Nanobody design against a leucine-rich repeat protein from Gilliamella

The chemical problem at this site is how to fit a surface of mixed character. Strands and loops on the target, a leucine-rich repeat protein from Gilliamella, present lysines and acidic residues alongside serines, glycines and a few aliphatic side chains. A binder has to accommodate charged groups, hydrogen-bonding groups and exposed backbone together. All structures and binding effects described here are predicted by computation, and none has been measured.

The target sequence, possibly one domain of the protein, is: MEKFIILLKKKGINYFIKNNKIIIDGNVDLYHTNIKALPNNLSISGHLNLAHSHIEELPQNLVIGGNLNLSYTHIQTLPDNLSVGGDLYLAYSDIKTLPNTFFVEEI

The starting binder, a 113-residue nanobody, is: DVQLQASGGGSVQAGGSLRLSCVASQNIFEDFLSGWYRQVPGSQRERVALILFSYKSYAGSVEGRFTISRDNAKNSIYLQMNNLKPEDSAVYYCRATDGNNYWGQGTQVTVSS

Backbone model:
Amino acid sequence: MEKFIILLKKKGINYFIKNNKIIIDGNVDLYHTNIKALPNNLSISGHLNLAHSHIEELPQNLVIGGNLNLSYTHIQTLPDNLSVGGDLYLAYSDIKTLPNTFFVEEI
Amino acid sequence: DVQLQASGGGSVQAGGSLRLSCVASQNIFEDFLSGWYRQVPGSQRERVALILFSYKSYAGSVEGRFTISRDNAKNSIYLQMNNLKPEDSAVYYCRATDGNNYWGQGTQVTVSS
Repeated sequence: MEKFIILLKKKGINYFIKNNKIIIDGNVDLYHTNIKALPNNLSISGHLNLAHSHIEELPQNLVIGGNLNLSYTHIQTLPDNLSVGGDLYLAYSDIKTLPNTFFVEEI
Repeated sequence: DVQLQASGGGSVQAGGSLRLSCVASQNIFEDFLSGWYRQVPGSQRERVALILFSYKSYAGSVEGRFTISRDNAKNSIYLQMNNLKPEDSAVYYCRATDGNNYWGQGTQVTVSS
């Protein structure tokens, strides 16, 4: 939590808190950062770029309105309640399976 | 449990316009990823337009012709569809997600040449 907020401030990214959620109305570029984790209940309305970061897992209830880039990371799994409105990039990640509920409803 | 009700479909000639509406049983569009999808028989649903806070995105095939909007006081999102083409003919569905997916019933859009 605190490390992520410090990083947002260093990058000049505005955020606010509503109903126990951290909300960023815009894009978040964390390309090539040392970040290892994100806080739970994070909503980013635009794109989230985590490519070449040290991200190890995604938090619960992550909502991304645009694209989510996880390329060139060591992430192995995605949370069941991940919501991505745009494209999900996984090239050269350690992902082996997608959650059963990710963007797919029962036929 | 959130219920979504889509309306506003119909038949128009190519070049025409339609406005779709989706009303939610409770306030979900203000804080959660929402949007419009469409489906022709035999194909997967495809994303048309999404909205989250002030951010809006569109499929390339509709960019410049379709506009998504939200009215939080009415618990509603809208899709303004201008310069319609026969390729836009489909059943249109609204969607919102808070971790669970909520879909409206479809509304048919038919564009004749």

Numbering runs sequentially along each chain and follows no antibody scheme. In the starting model, the binder's CDR1 loop meets the target's Lys18 and Lys21, CDR2 lies across the target's Asp25, Ser45 and nearby glycines, and CDR3 reaches the target's Phe103. Each variant carries one binder mutation and is compared with the best design so far.

N101P, in CDR3, underperforms the starting design in silico. The binder's Asn101 has no persistent contact with the target, yet with proline the complex can no longer be modelled with confidence. Proline restricts the backbone and removes a polar side chain, and either change might disturb the loop. The starting design is kept.

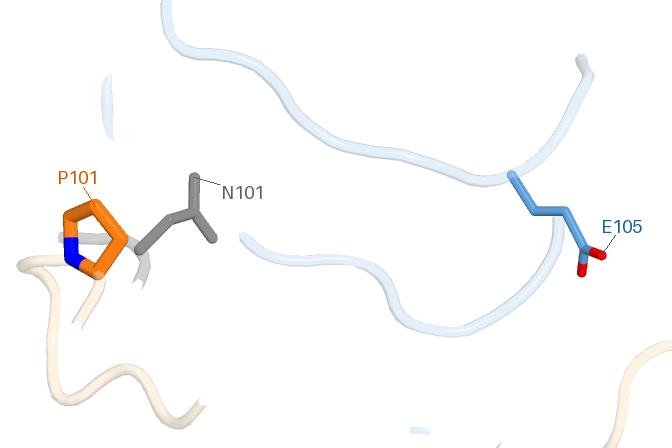
N101P near the target's Glu105, with the old side chain in gray, the new one in orange and target residues in blue. These views use one predicted model apiece and draw its polar contacts as dashes; only those that persist from model to model count as bonds in the text.

T97S, also in CDR3, outperforms the start in silico and is carried forward. Threonine only grazes the target's Ser83, whereas serine hydrogen-bonds to it, perhaps fitting more easily without the methyl group. Elsewhere, the binder's Asp31 moves its salt bridge from the target's Lys18 to Lys21, binder Leu33 settles against target Val63, and binder Phe32 stops packing against target Lys21.

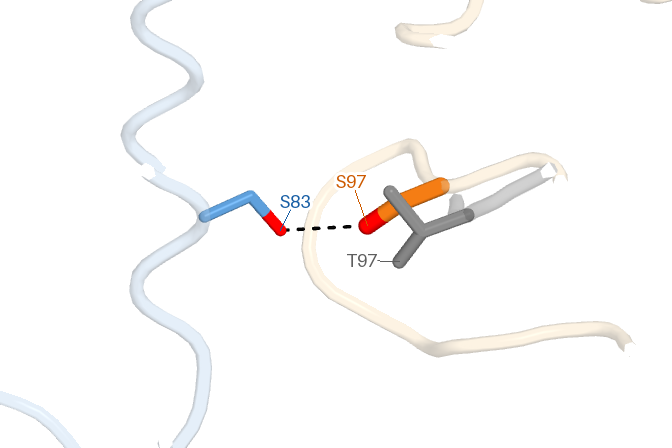
T97S with the target's Ser83.

With F53V in CDR2, the variant outperforms the best design so far in silico, and valine stays. Phenylalanine lies against the target's Ile23, Asp25 and Ser45, while valine gives up Ile23. The binder's Arg95 gains a hydrogen bond to target Ser83, and its Arg47 loses one to the backbone of target Gly85. A smaller side chain may let the nanobody seat itself better.

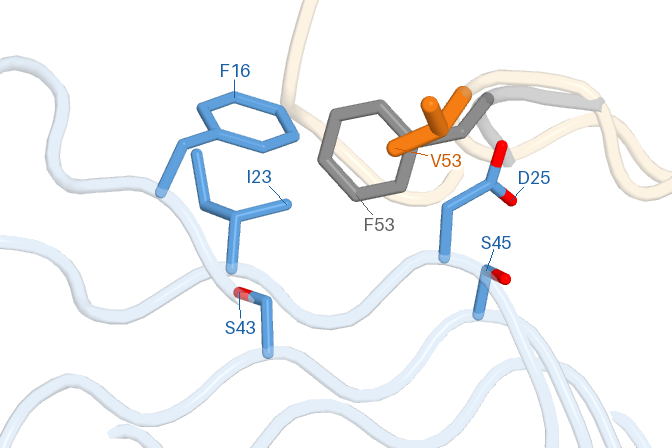
F53V among the target's Phe16, Ile23, Asp25, Ser43 and Ser45.

N101A underperforms by a wide margin in silico and is dropped. The CDR3 asparagine merely brushes the target's Thr101 and Phe103, but alanine leaves no reliable binding pose. Since both alanine and proline fail to replace it, the asparagine may support the loop in a way its sparse contacts do not reveal.

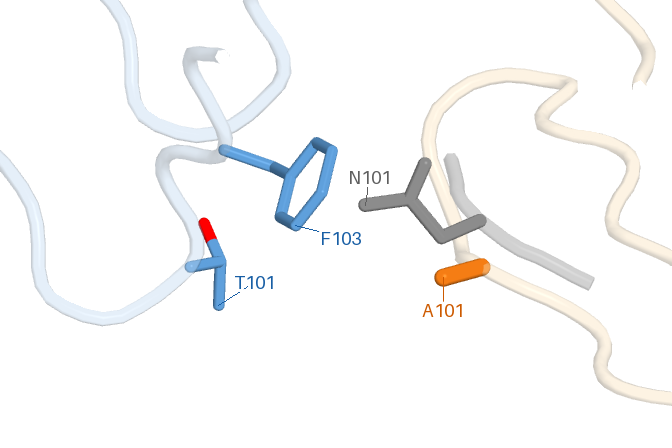
N101A with the target's Thr101 and Phe103.

In CDR1, L33V greatly underperforms in silico, so leucine remains. The binder's Leu33 rests against the target's Val63 and Gly65, and the valine variant has no dependable placement on the target. Valine is also hydrophobic, but it is shorter and branches next to the backbone, which may keep it from fitting this patch.

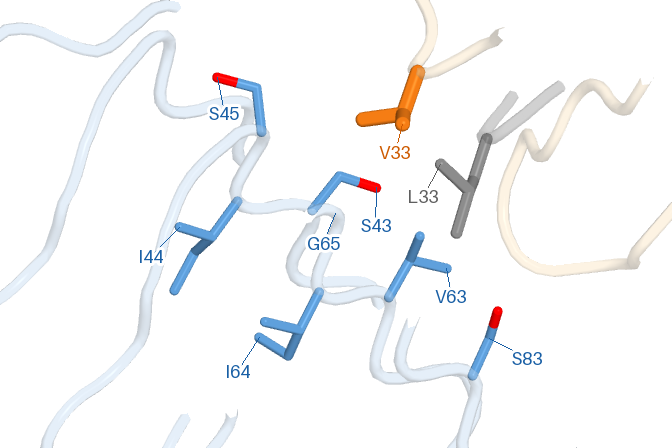
L33V near the target's Ser45, Val63, Gly65 and Ser83.

F32W, one position earlier in CDR1, outperforms in silico and joins the best design so far. Both aromatic side chains make only glancing contact with the target's Lys21, so direct contacts do not explain the gain. The binder's neighboring Asp31 now packs against target Ile23, suggesting that the larger ring may help position the loop.

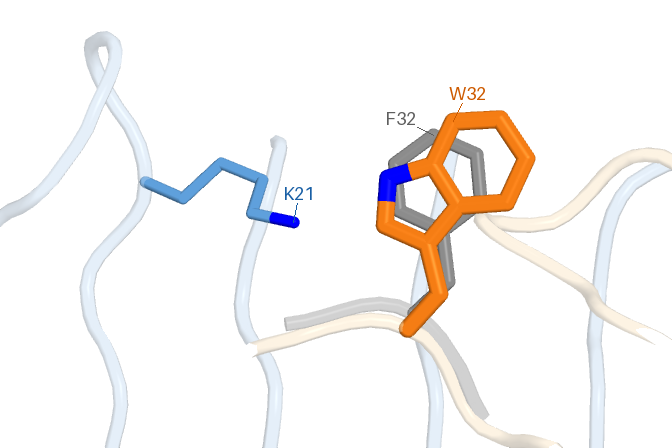
F32W beside the target's Lys21.

The CDR1 charge reversal D31R underperforms heavily in silico and is discarded. Aspartate forms a salt bridge with the target's Lys21 and lies against Lys18 and Ile23. Arginine keeps the packing but brings a positive charge close to Lys18, and the binder's Glu30 loses its salt bridge to that lysine. Binder Asp98 pairs with target Lys21 and binder Arg47 meets target Gly85, but these gains apparently cannot offset the mismatch of charge.

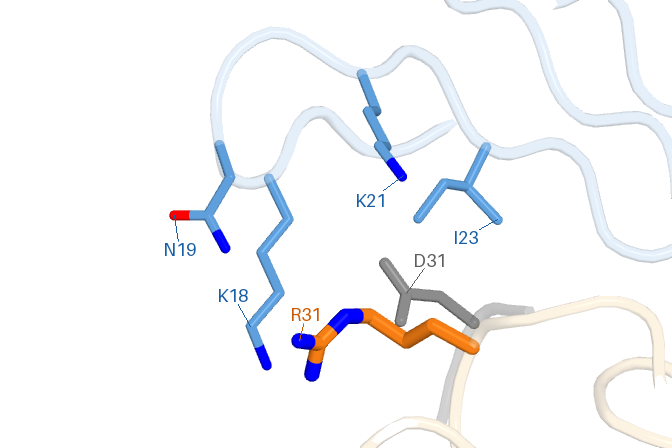
D31R with the target's Lys18, Asn19, Lys21 and Ile23.

L52A, in CDR2, also underperforms by a large margin in silico, and leucine is retained. Alanine still touches the target's Ser45, as leucine does, but the binder's Asp31 loses its salt bridge to target Lys21. The leucine's bulk may help hold the nanobody at an angle that suits both loops.

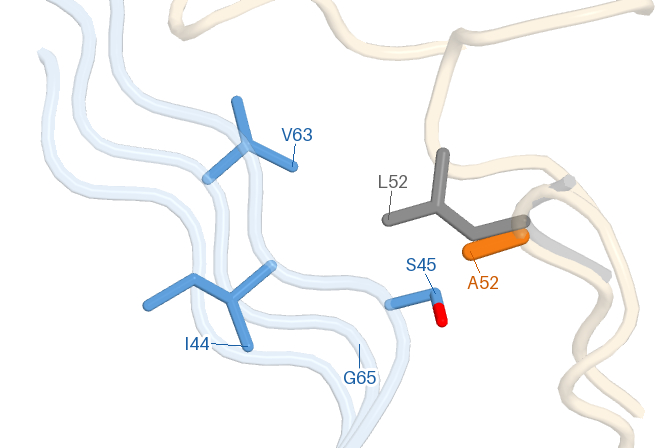
L52A near the target's Ile44, Ser45, Val63 and Gly65.

Placing a polar amide in CDR2 with V53N gives a variant that greatly underperforms in silico. Valine packs against the target's Asp25, whereas asparagine leans on Ile23, and the binder's Asp31 loses both its Ile23 contact and its salt bridge to target Lys21. The amide may be poorly satisfied beside a hydrocarbon side chain, so compactness alone seems insufficient. Valine is kept.

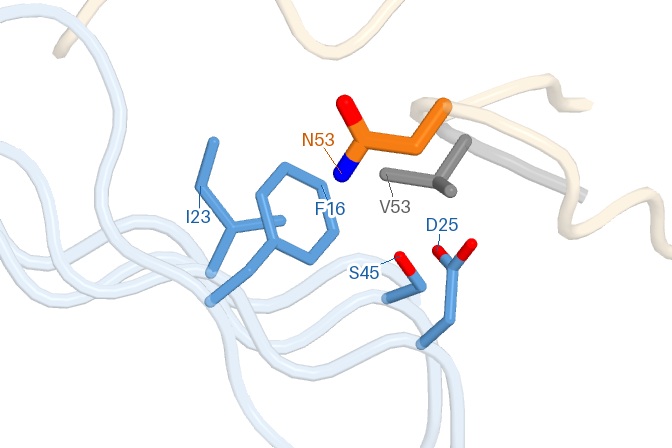
V53N among the target's Phe16, Ile23, Asp25 and Ser45.

S97G performs about on a par with the best design so far in silico and is not adopted. Glycine gives up the CDR3 serine's hydrogen bond to the target's Ser83, and binder Asp31 slips off target Ile23. That this costs so little suggests serine's advantage over threonine owes more to its size than to the hydrogen bond.

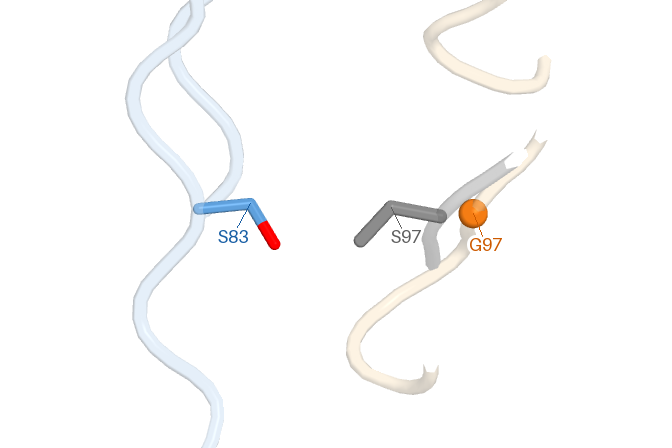
S97G with the target's Ser83.

V53F, which restores the original CDR2 residue, underperforms severely in silico and is set aside. Where valine contacts only the target's Asp25, the ring spreads over Ile23, Asp25, Ser43 and Ser45. Meanwhile the binder's Asp31 stops packing against target Lys18 and Ile23. The extra local contact may come at the expense of CDR1's fit.

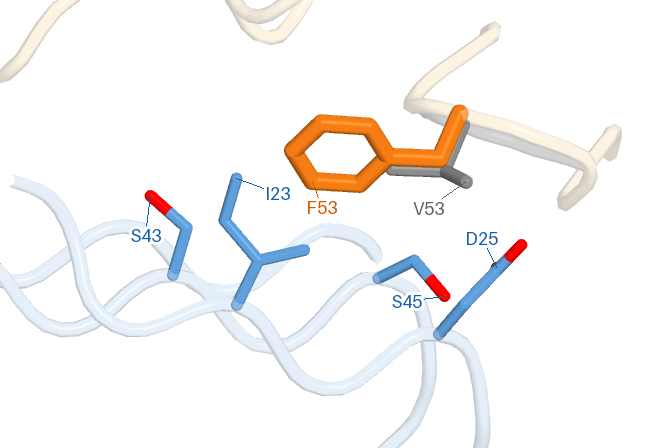
V53F against the target's Ile23, Asp25, Ser43 and Ser45.

L33V, now in a design containing Trp32, again underperforms by a wide margin in silico. Leucine packs against the target's Val63, and with valine the binding pose is once more uncertain. The neighboring tryptophan does not make the shorter residue acceptable, and Leu33 stays.

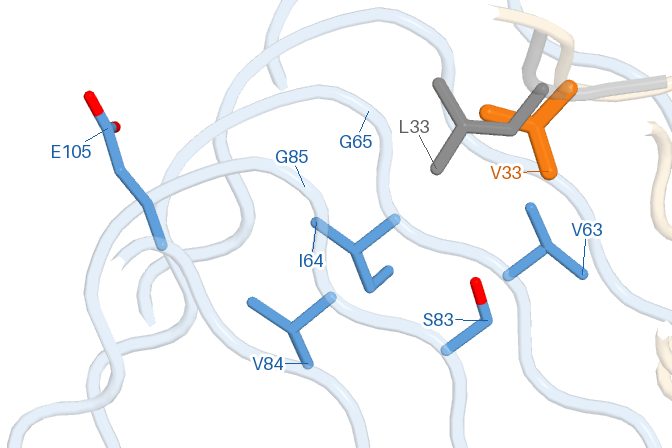
L33V near the target's Val63, Gly65, Ser83 and Gly85.

In CDR2, Y55P strongly underperforms in silico and is rejected. Tyrosine covers the target's Ser45, Gly46, Gly65 and Gly66, where the glycines leave backbone open to a flat ring. Proline scarcely reaches target Asp25 and Ser45, and the binder's Ser54 loses its backbone hydrogen bond to Asp25. Lost coverage and an altered loop shape probably both contribute.

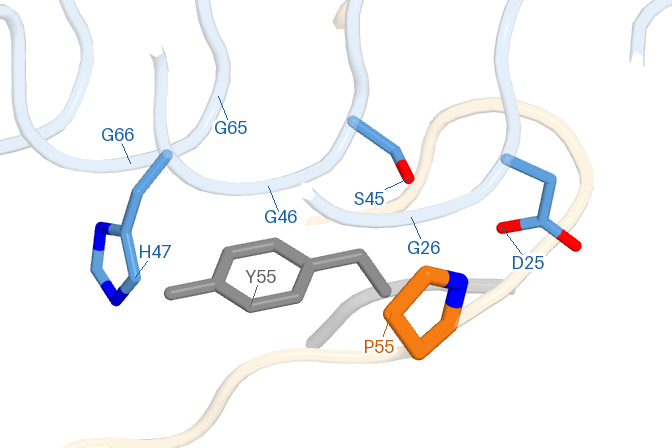
Y55P with the target's Asp25, Ser45, Gly46, His47, Gly65 and Gly66.

L33I underperforms by a large margin in silico, leaving leucine in place. Both isomers pack against the target's Val63, so the contacts offer no explanation. Isoleucine shares valine's branch next to the backbone, which suggests that this CDR1 position depends on shape as well as hydrophobic volume.

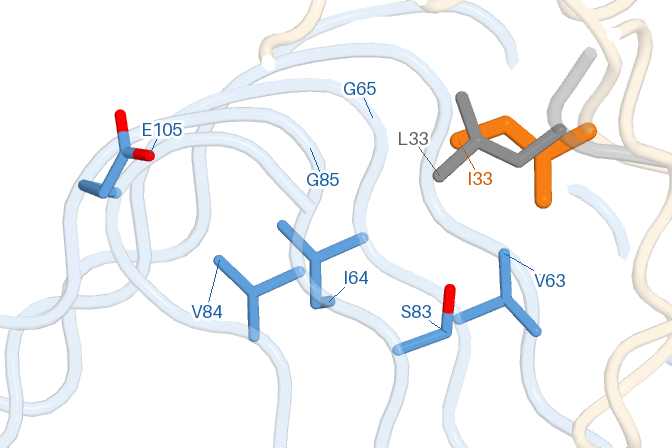
L33I near the target's Val63, Gly65, Ser83 and Gly85.

The CDR3 mutation R95Y outperforms the best design so far in silico and is carried forward. Arginine forms a salt bridge with the target's Glu105, while tyrosine only skims Ser83. However, the binder's Asn101 gains a hydrogen bond to target Ser83. The ring may organize CDR3 more favorably, and an exposed salt bridge, which competes with water, may be worth little here.

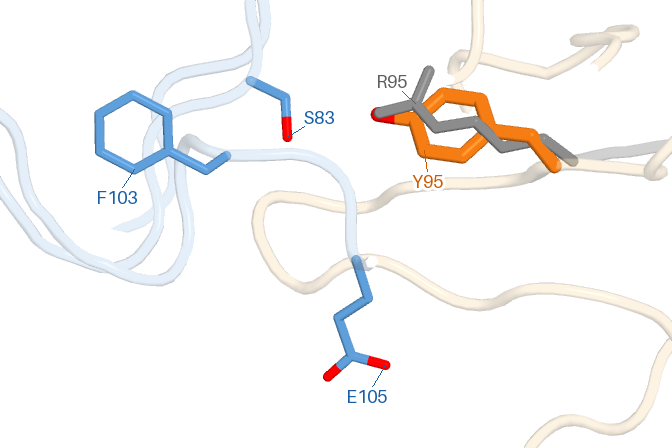
R95Y with the target's Ser83, Phe103 and Glu105.

L52F underperforms in silico and is not kept. The CDR2 leucine contacts the target's Ser45, and phenylalanine extends this to Ser43, Ile44 and Val63, but the binder's Asp31 loses a backbone hydrogen bond to target Lys21. Together with the larger penalty for alanine, this points to a preference for intermediate size.

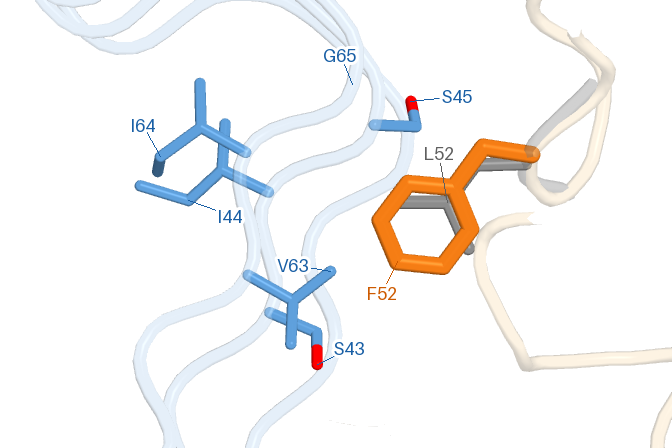
L52F against the target's Ser43, Ile44, Ser45 and Val63.

With V53Y, the variant greatly underperforms in silico, and valine again remains. Tyrosine adds the target's Ile23 and Ser45 to valine's contact with Asp25, while the binder's Asp31 loses its salt bridge and backbone hydrogen bond to target Lys21. As with phenylalanine, a ring at this CDR2 position appears to unsettle CDR1.

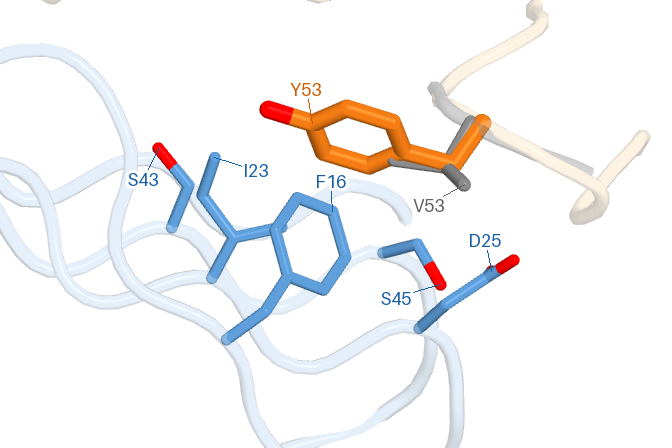
V53Y among the target's Phe16, Ile23, Asp25, Ser43 and Ser45.

S97N underperforms heavily in silico and is dropped. Asparagine hydrogen-bonds to the target's Ser83 just as serine does, but the binder's Asn101 loses its own bond to that residue. The larger side chain may crowd this part of CDR3, consistent with serine and glycine both being tolerated.

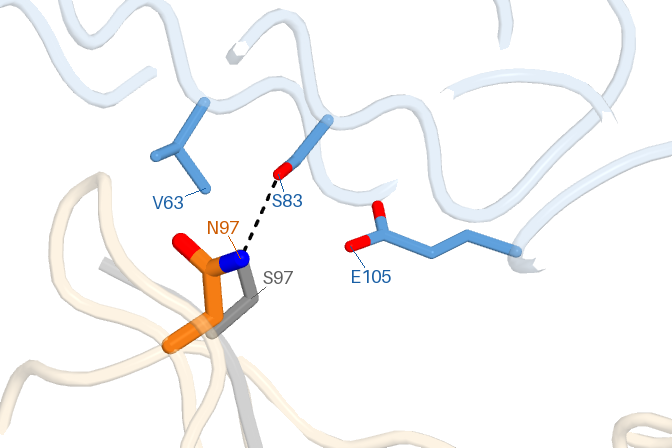
S97N near the target's Val63, Ser83 and Glu105.

The best design overall is the R95Y variant, which combines F32W, F53V, R95Y and T97S. It far outperforms the starting nanobody in silico, and its interface is predicted with confidence.

Its sequence is: DVQLQASGGGSVQAGGSLRLSCVASQNIFEDWLSGWYRQVPGSQRERVALILVSYKSYAGSVEGRFTISRDNAKNSIYLQMNNLKPEDSAVYYCYASDGNNYWGQGTQVTVSS

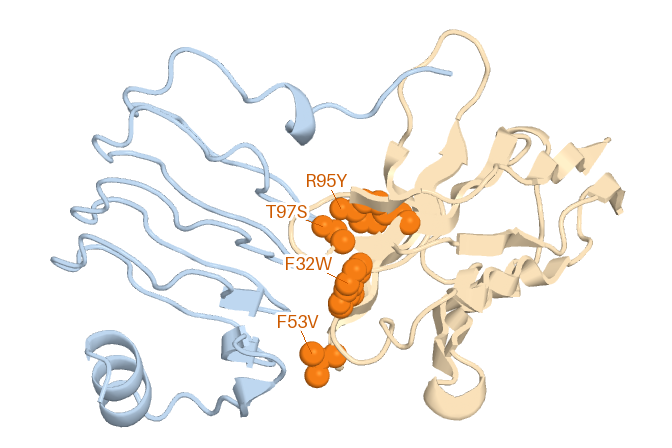
The final complex, with the target in pale blue, the binder in pale orange and the side chains that differ from the start as orange spheres.

The predictions favor a binder that meets the target's Lys18 and Lys21 with acidic side chains, here Glu30 and Asp31. The binder's Asp31 also packs against target Ile23 and hydrogen-bonds to Lys21 through the backbone, and several losing variants disturb its contacts. Next to it, tryptophan is preferred to phenylalanine at position 32, and position 33 favors leucine against the target's Val63.

In CDR2, the models favor a medium-sized leucine at 52 against the target's Ser45, a compact nonpolar valine at 53 against Asp25, and tyrosine at 55 over the glycine-rich patch. The binder's Ser54 hydrogen-bonds to target Asp25, and its Leu50 and framework Arg47 contact target Gly85, although these positions are untested. Around the target's Ser83, the preferred CDR3 has tyrosine at 95, a very small residue at 97 and asparagine at 101.

The predictions disfavor a positive charge at binder position 31, valine or isoleucine at 33, alanine or phenylalanine at 52, rings or asparagine at 53, proline at 55, side chains larger than serine at 97, and proline or alanine at 101. They also caution against enlarging a side chain simply to add contact, since at positions 52 and 53 the residues that touch more of the target fare worse.